Q: The target is translation initiation factor IF-3 from Actinomycetota, possibly just one domain of it.
Target sequence: MPVPRRFDRRPPERDLTRINERIRVPEVRLIGDDGNQVGVVKTAEALEYAQERDLDLVEVAPEARPPVVRVLDYSKYKYEQEQKAKAARKHQQNIVIREIKFRPKIAQGDYNTKKGHVVRFLKHRDKVKITIMFRGREVTHPERGEMILQRLADELAELAVVEQRPLQDGRNMTMMLAPSRALMSDGTDPAGDGTATTPGGSPGEGAVAVADANGDPNNSSG
Starting binder sequence: DDYDFAMIVKFPSKEDMDEFLELFEEDMPEYKIYRRIIGKYEVRLSNDDDEAIEAAVDFAKEFNR

Predicted starting complex, target first:
């Protein structure tokens, strides 16, 4: 399967690369320093070809029959490969955040619906930015937004860590949640949920209510 | 901007952001996703359709690779 061109990364060569005298096979397919195929020659002739040019003979395809060798400056080649790898890694650092908005005067039903979405985003291992949108005179009562964000953080404490505390920016108040470590370990729940599903069977894992007594994720919305 | 669903992508550079936006317009036009540059190398993508934003998240994660 060819790698898509946008995400093409060459894996580093193993430290098993044979160069010069380490190439012990009797015949090789020689690729010259200009990139043209010289042909199948004896290894001694290929080595002489590289020496005449003050370059290295590098075995690039040891599995081929005969093995393929290339004439090049091995130190420069390695340096260039390292620079290309560094450049390719720069494209891997964008950050994706999910966003959901609440009003300061959110009704309980709407709160439960949006909380359900936040839970879904966290379970997909996404960071979630929760934004309170103040309108008109609502901006004079920021404590109402802070209460909603704190409530949400408390109710989702098993699923999320508060990465950024509530911060007001103009008419918006935002909080950032990141998935908890337990979620990031890929759904294995050694301590997550269910350890207290049996009344007598949950010593030592902390107090976990029976199933469905956990009303926080469900909020009994019916 | 009354939308039900959104995502934010933060890029390490302007070049990465510009490349992302060009490819996004080529690969994702059928979703009609609203996009806005909201900060230095930050883009918000929003839509009323949850599946559209889920697709945008998948696109952005593929771009990371």
């Amino acid at each position: 399967m060819p790698v898509p061109r946008r995400f093409d990364r060459r894996p580093p060569e193993r430290d098993l690369t044979r160069i010069n005298e380490r190439i012990r096979v009797p015949e090789v397919r020689l690729i010259g320093d200009d990139g043209n195929q010289v042909g199948v020659v004896k290894t001694a002739e290929a080595l002489e070809y590289a020496q005449e040019r003050d370059l290295d003979l590098v075995e690039v395809a040891p599995e081929a029959r005969p093995p393929v060798v290339r004439v090049l400056d091995y130190s420069k080649y390695k340096y260039e490969q390292e620079q290309k790898a560094k450049a390719a890694r720069k494209h891997q650092q964008n950050i994706v955040i999910r966003e959901i908005k609440f009003r300061p005067k959110i009704a309980q039903g709407d709160y439960n619906t949006k909380k359900g979405h936040v839970v879904r985003f966290l379970k997909h291992r996404d960071k979630v930015k929760i934004t309170i949108m103040f309108r008109g005179r609502e901006v004079t009562h920021p404590e109402r937004g802070e209460m909603i964000l704190q409530r949400l953080a408390d109710e989702l404490a098993e699923l999320a860590v508060v990465e950024q505390r509530p911060l007001q920016d103009g008419r918006n108040m935002t909080m950032m949640l990141a998935p908890s470590r337990a979620l990031m370990s890929d759904g294995t729940d050694p301590a997550g949920d269910g350890t207290a599903t049996t009344p007598g069977g949950s010593p030592g894992e902390g107090a976990v209510a029976v199933a469905d007594a956990n009303g926080d994720p469900n909020n009994s919305s019916g | 901007d009354d939308y039900d669903f959104a995502m934010i992508v933060k890029f390490p550079s302007k070049e990465d952001m510009d490349e992302f936006l060009e490819l996004f317009e080529e690969d994702m036009p059928e979703y009609k996703i609203y996009r806005r540059i909201i900060g230095k190398y930050e883009v918000r993508l929003s839509n009323d359709d949850d599946e559209a934003i889920e697709a945008a998240v998948d696109f952005a994660k593929e771009f990371n690779r």
Every pose and binding effect discussed here comes from a structure prediction model, not from a laboratory test. Trial 1 makes one edit, K10Q. K10 sits in the binder's first strand, where its backbone hydrogen-bonds to the backbone of the target's I95 and its side chain rests on the target's I97. In which direction is K10Q predicted to push binding?

A: Downward, by a wide margin, so K10 stays. The model can't place the variant reliably, so there are no new contacts to read and no clear reason for the loss.

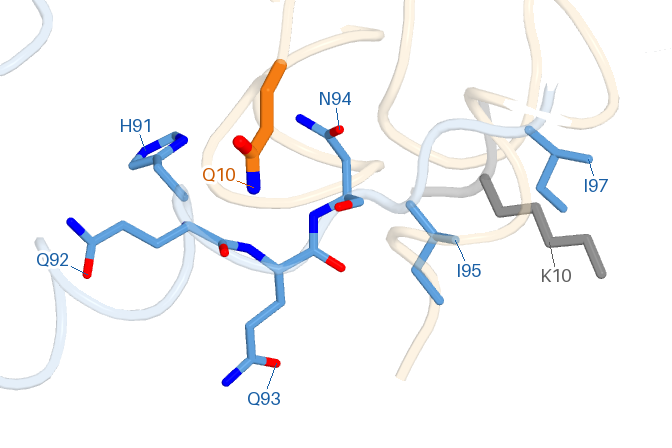
K10Q laid onto the earlier design's pose, with the old side chain gray, the new one orange and target residues, including I95 and I97, blue. Here and below, any dashes link polar atoms that lie close in one sampled model; the description keeps to bonds found in a majority of the models.

Q: Trial 2 is F5W, in the same strand. F5 lies against the target's H117 and F121. Is the F5W variant predicted to be worse at binding than the current lead?

A: No, it's predicted to be better, and W5 is carried forward. W5 covers the same two residues, H117 and F121. A likely reason is size: tryptophan offers more aromatic surface than phenylalanine.

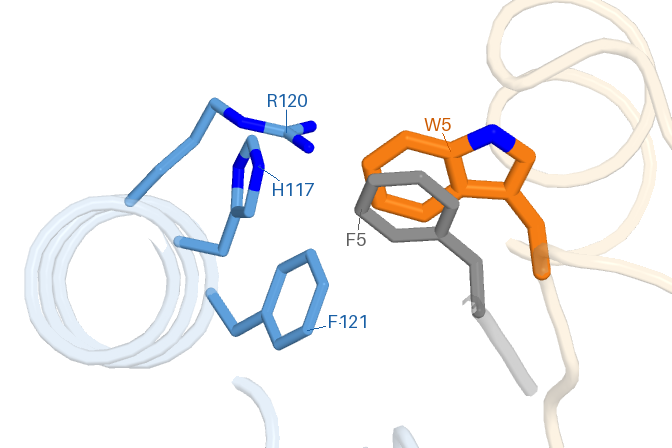
F5W beside the target's H117, R120 and F121.

Q: Trial 3 combines A6E, M7D, D50R and N64L. In the first strand, A6 pairs with the target's E99 backbone to backbone, and M7 only grazes V96, I97 and R98. In the second helix, D50 forms salt bridges with the target's R98 and R120. Near the end of the chain, N64 rests on Q93 and N94 and hydrogen-bonds to N94. Should this set be considered a gain-of-binding variant?

A: No, it's predicted to lose binding heavily, and none of the four is kept. The pose is too uncertain to give contacts. One plausible strain is charge, since D50R would set an arginine near two target arginines, but the trial can't separate the four edits.

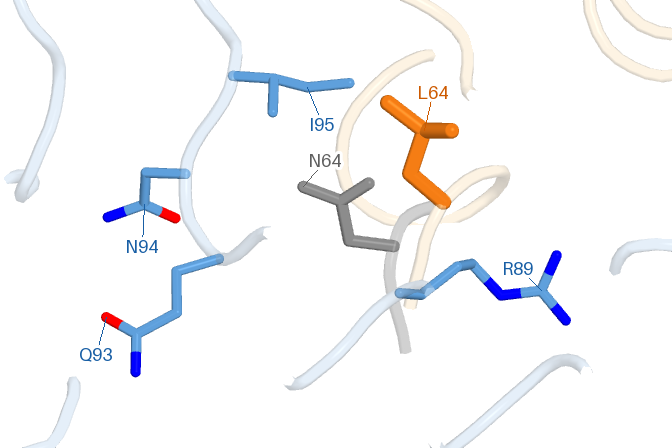
N64L near the target's R89, Q93, N94 and I95.

Q: Trial 4 pairs D27L, in the first helix, with R65M, at the chain's last residue. Neither D27 nor R65 has a steady contact with the target. Is this variant predicted to be worse at binding the target than the current lead?

A: No, the two are predicted to be equivalent, and the lead stays as it was. L27 and M65 don't reach the target steadily either, which fits the lack of effect.

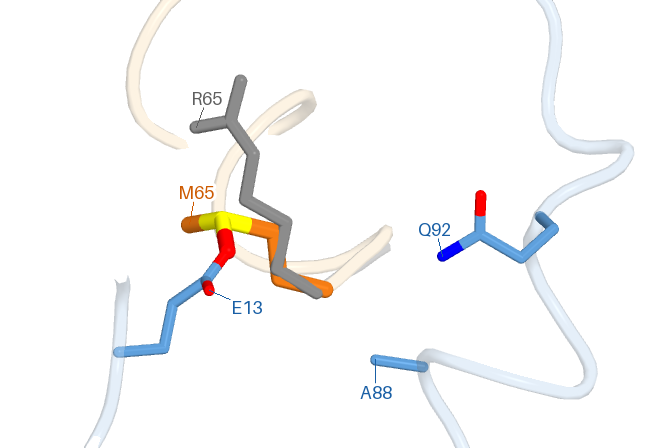
R65M, with the old binder laid onto the new pose, near the target's E13, A88 and Q92.

Q: Trial 5 is A6R alone. A6 offers the target's E99 a backbone hydrogen bond and little side chain. In which direction is A6R predicted to push binding?

A: Downward, and sharply, so A6 stays. Arginine and E99 carry opposite charges, so the edit looks reasonable on paper, but the model finds no dependable pose, and the contacts can't say why.

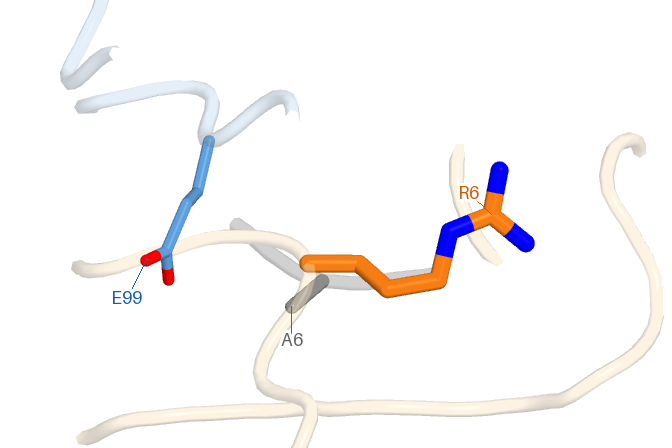
A6R beside the target's E99.

Q: Trial 6 brings K10Q back, now with M7F. M7 still only grazes V96, I97 and R98, while K10 pairs with I95 and rests on I97. Is this double variant predicted to be worse at binding than the current lead?

A: No, it's predicted to be better, and F7 and Q10 both join the lead. F7 now lies against the target's R98, and Q10 keeps both of K10's contacts. The larger aromatic side chain at 7 may help, but M7F is never tried alone, so the gain belongs to the pair.

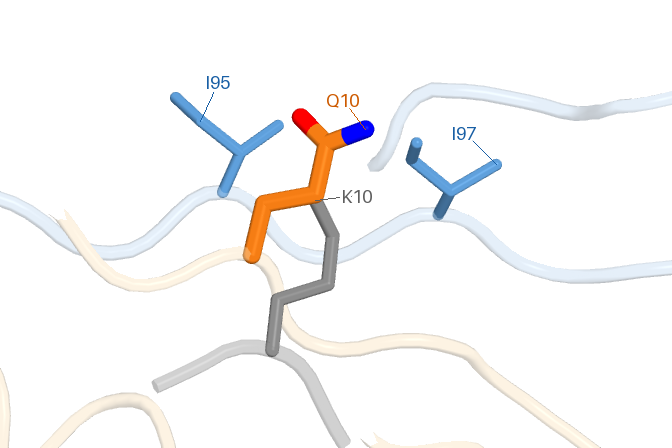
K10Q beside the target's I95 and I97.

Q: Trial 7 repeats A6R on this new lead, where A6 still pairs with E99 through its backbone. Should A6R be considered a gain-of-binding variant here?

A: No, it's again predicted to lose binding by a large margin, and A6 stays. The pose shifts, R6 makes only slight contact with R98 and E99, and W5 comes away from H117 and F121. Losing that aromatic contact probably contributes.

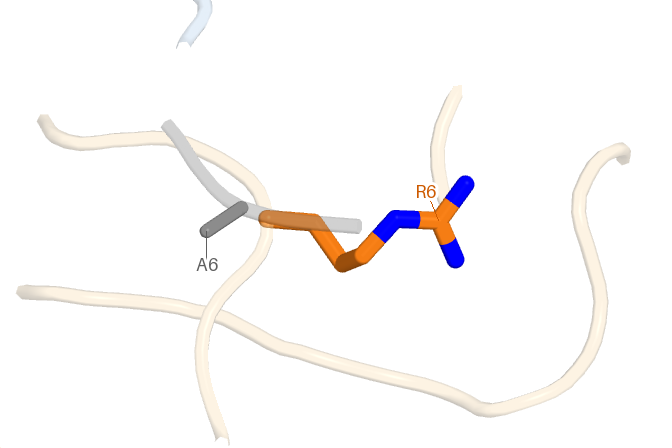
A6R, with the old binder laid onto the new pose and no target residue close enough to be drawn.

Q: Trial 8 joins A6R to K61H. A6 has its backbone bond to E99. K61, in the second helix, forms a salt bridge with the target's D126, and its side chain hydrogen-bonds to the backbone of H124. Is this variant predicted to be worse at binding the target than the current lead?

A: Yes, it's predicted to be much worse, and neither edit is kept. H61 touches V96 and hydrogen-bonds to D126, but W5 again leaves H117 and F121. Since A6R fails by itself on this same lead, the trial says little about K61H.

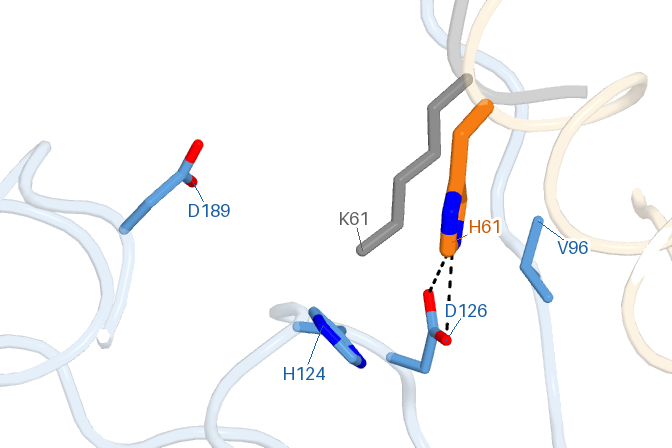
K61H near the target's V96, H124, D126 and D189.

Q: Trial 9 makes four edits: V9A, E19S, R44E and E62Q. V9, in the first strand, lies against the target's N94. R44, in the third strand, has a salt bridge with E99, though K101 is close by. E19 and E62 have no steady target contact. In which direction is the set predicted to push binding?

A: Downward, so the lead is unchanged. A9 has only a faint contact with I95, and E44 now sits near E99. Like charges there probably hurt, though the four edits can't be told apart.

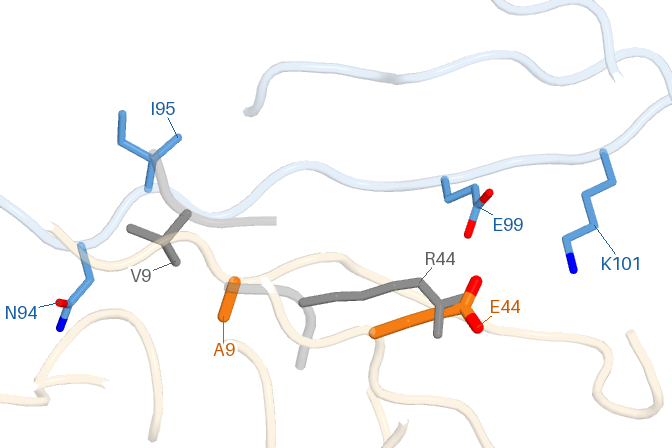
R44E and V9A near the target's N94, I95, E99 and K101.

Q: Trial 10 is W5F with D27Y. W5 covers H117 and F121, while D27 touches nothing on the target. Is this variant predicted to be worse at binding than the current lead?

A: Yes, it's predicted to be worse, and W5 and D27 remain. F5 keeps only a light touch on H117, and Y27 doesn't reach the target. The smaller ring at 5 is a likely cause, in line with the earlier F5W result, but D27Y came along with it.

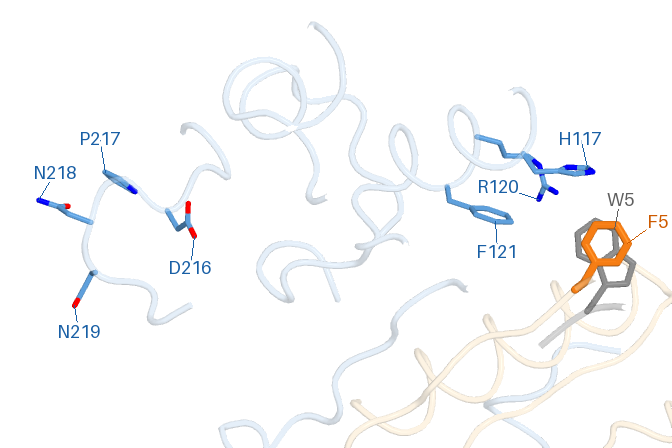
W5F near the target's H117, R120 and F121.

Q: Trial 11 combines A6R, E22R, D27Y and D50E. A6 has its backbone bond to E99, and D50 a salt bridge with R120. E22 and D27, both in the first helix, lack steady target contacts. Should this set be considered a gain-of-binding variant?

A: Yes, it's predicted to gain binding, and all four edits are carried forward. R6 now keeps the backbone bond and adds a salt bridge with E99, E50 preserves the one with R120, and Y27 rests on the binder's own F7. Opposite charges at R6 and E99 may help, but A6R failed alone, so the gain belongs to the group.

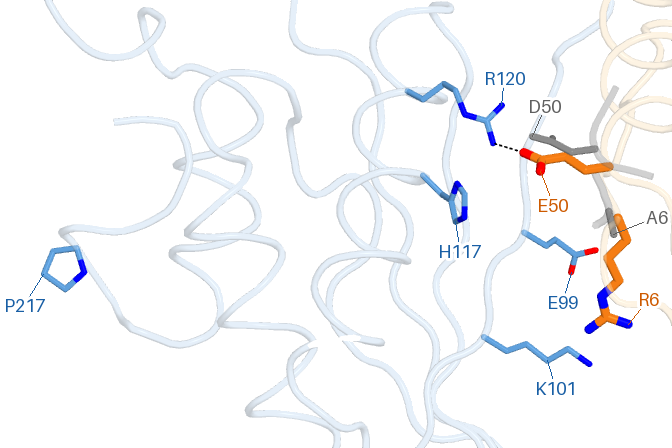
A6R and D50E near the target's E99, K101, H117 and R120.

Q: Trial 12 tries W5H, R6Q, V9T and E26D. W5 lies on H117, R6 binds E99 through both backbone and charge, V9 meets N94, and E26 touches nothing on the target. Is this variant predicted to be worse at binding the target than the current lead?

A: Yes, it's predicted to be far worse, and nothing is kept. H5 loses the target, Q6 keeps only the backbone bond, T9 has weak contact, and Q10 loses its hold on I95 and I97. The lost charge at 6 may matter, but no single edit can be blamed.

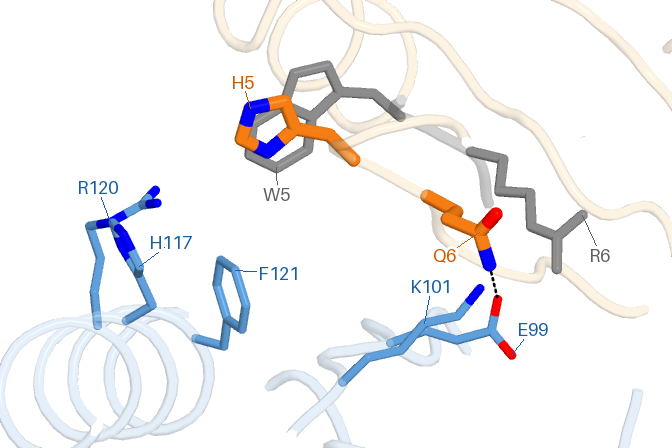
R6Q and W5H near the target's E99, K101, H117, R120 and F121.

Q: Trial 13 sets Q10M, F11Y, D16N and R22L together. Q10 pairs with I95 and rests on I97, F11 lies on N94, and D16, in the first helix, has a salt bridge with the target's R89. R22 has no steady target contact. In which direction is the set predicted to push binding?

A: Downward, and far, so the lead stands. Yet M10 and Y11 keep the contacts of the residues they replace. N16, which is uncharged, loses the bridge to R89, but the contacts don't explain so large a drop.

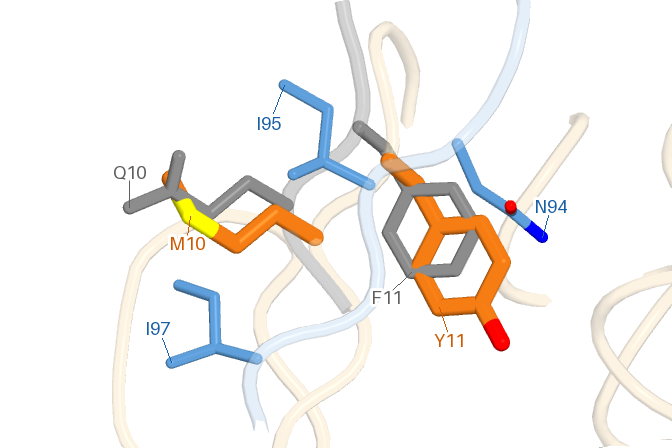
Q10M and F11Y near the target's N94, I95 and I97.

Q: Trial 14 is E54I alone. E54, in the second helix, forms salt bridges with the target's R98 and R120. Is the E54I variant predicted to be worse at binding than the current lead?

A: Yes, it's predicted to be much worse, and E54 stays. I54 has no steady target contact. Isoleucine has no charge to offer two arginines, which is the likely reason.

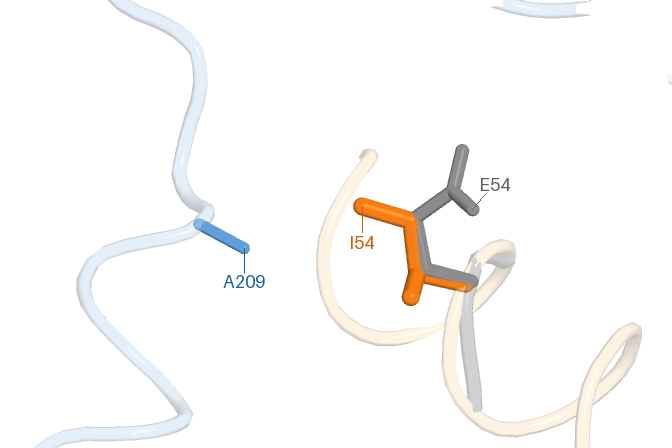
E54I, with the old binder laid onto the new pose, near the target's A209.

Q: Trial 15 returns to position 16 with D16I alone. D16 still has its salt bridge with R89. Should D16I be considered a gain-of-binding variant?

A: Yes, it's predicted to gain binding, and I16 joins the lead. I16 itself makes only light contact with Q92 and N94. The pose shifts: W5 reaches F121 again, V57 meets V96, and D58 hydrogen-bonds to H124. Those contacts may outweigh the lost bridge, though why isoleucine brings them about is unclear.

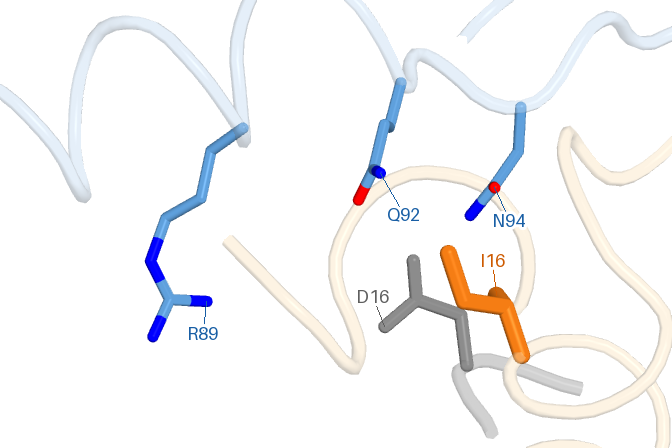
D16I near the target's R89, Q92 and N94.

Q: Trial 16 tests W5H by itself. W5 covers H117 and F121. Is this variant predicted to be worse at binding the target than the current lead?

A: Yes, it's predicted to be worse, and W5 stays. H5 has no steady contact with the target, even though R6 regains a salt bridge with E99. Histidine's ring is smaller and more polar, which probably suits this spot less well.

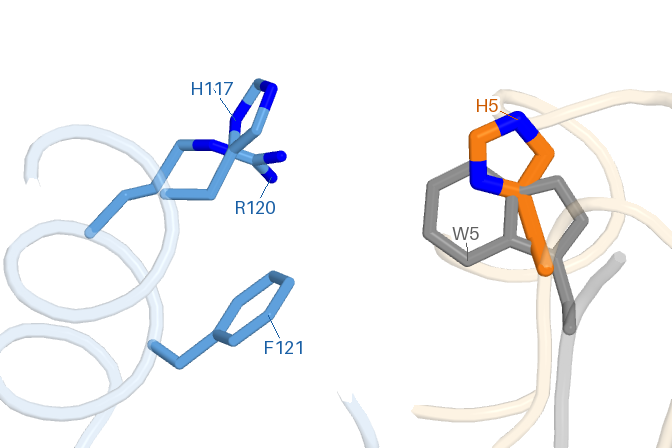
W5H near the target's H117, R120 and F121.

Q: Which design is the overall best, and what does it carry?

A: It is the lead set by D16I, predicted to bind far better than the start. It carries F5W, A6R, M7F, K10Q, D16I, E22R, D27Y and D50E.
Final binder sequence: DDYDWRFIVQFPSKEIMDEFLRLFEEYMPEYKIYRRIIGKYEVRLSNDDEEAIEAAVDFAKEFNR

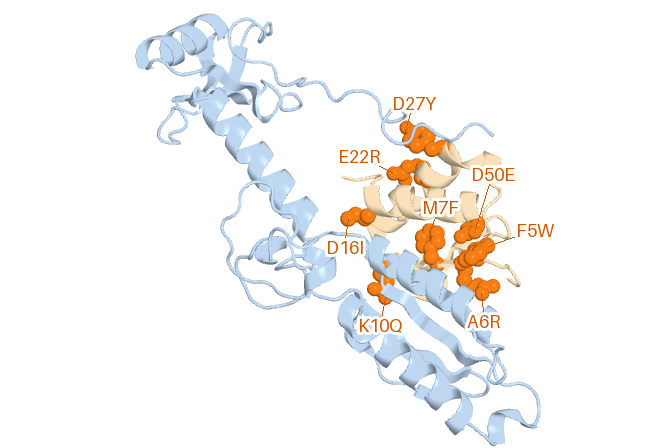
The whole final complex, with the target pale blue, the binder pale orange and the side chains that differ from the start shown as orange spheres.

Q: What does this target want from a binder?

A: The predictions favor a first strand that pairs with the target's I95, I97 and E99 through its backbone, with a large aromatic at 5 over H117 and F121. Tryptophan has the best support there: it beat phenylalanine directly, and histidine lost when tried alone.

The second helix needs acids facing R98 and R120. E54 is the clearest case, since isoleucine alone cost a great deal. At 50, both aspartate and glutamate bridge to R120, while arginine appeared only in a failed set. K61 suits D126 and H124, but its replacement was never tested fairly.

Other lessons are conditional. Arginine at 6 can bridge to E99, yet it failed alone and succeeded only with three partners. Glutamine at 10 failed alone and succeeded beside F7. R44 also faces E99, and a glutamate there came only in a losing set. At 16, isoleucine beat aspartate despite giving up a salt bridge, so not every charge pair is worth keeping.

What to avoid, then, is shrinking the aromatic at 5, removing the acid at 54, or placing like charges against the target's arginines or E99, though the evidence on like charges comes only from mixed sets.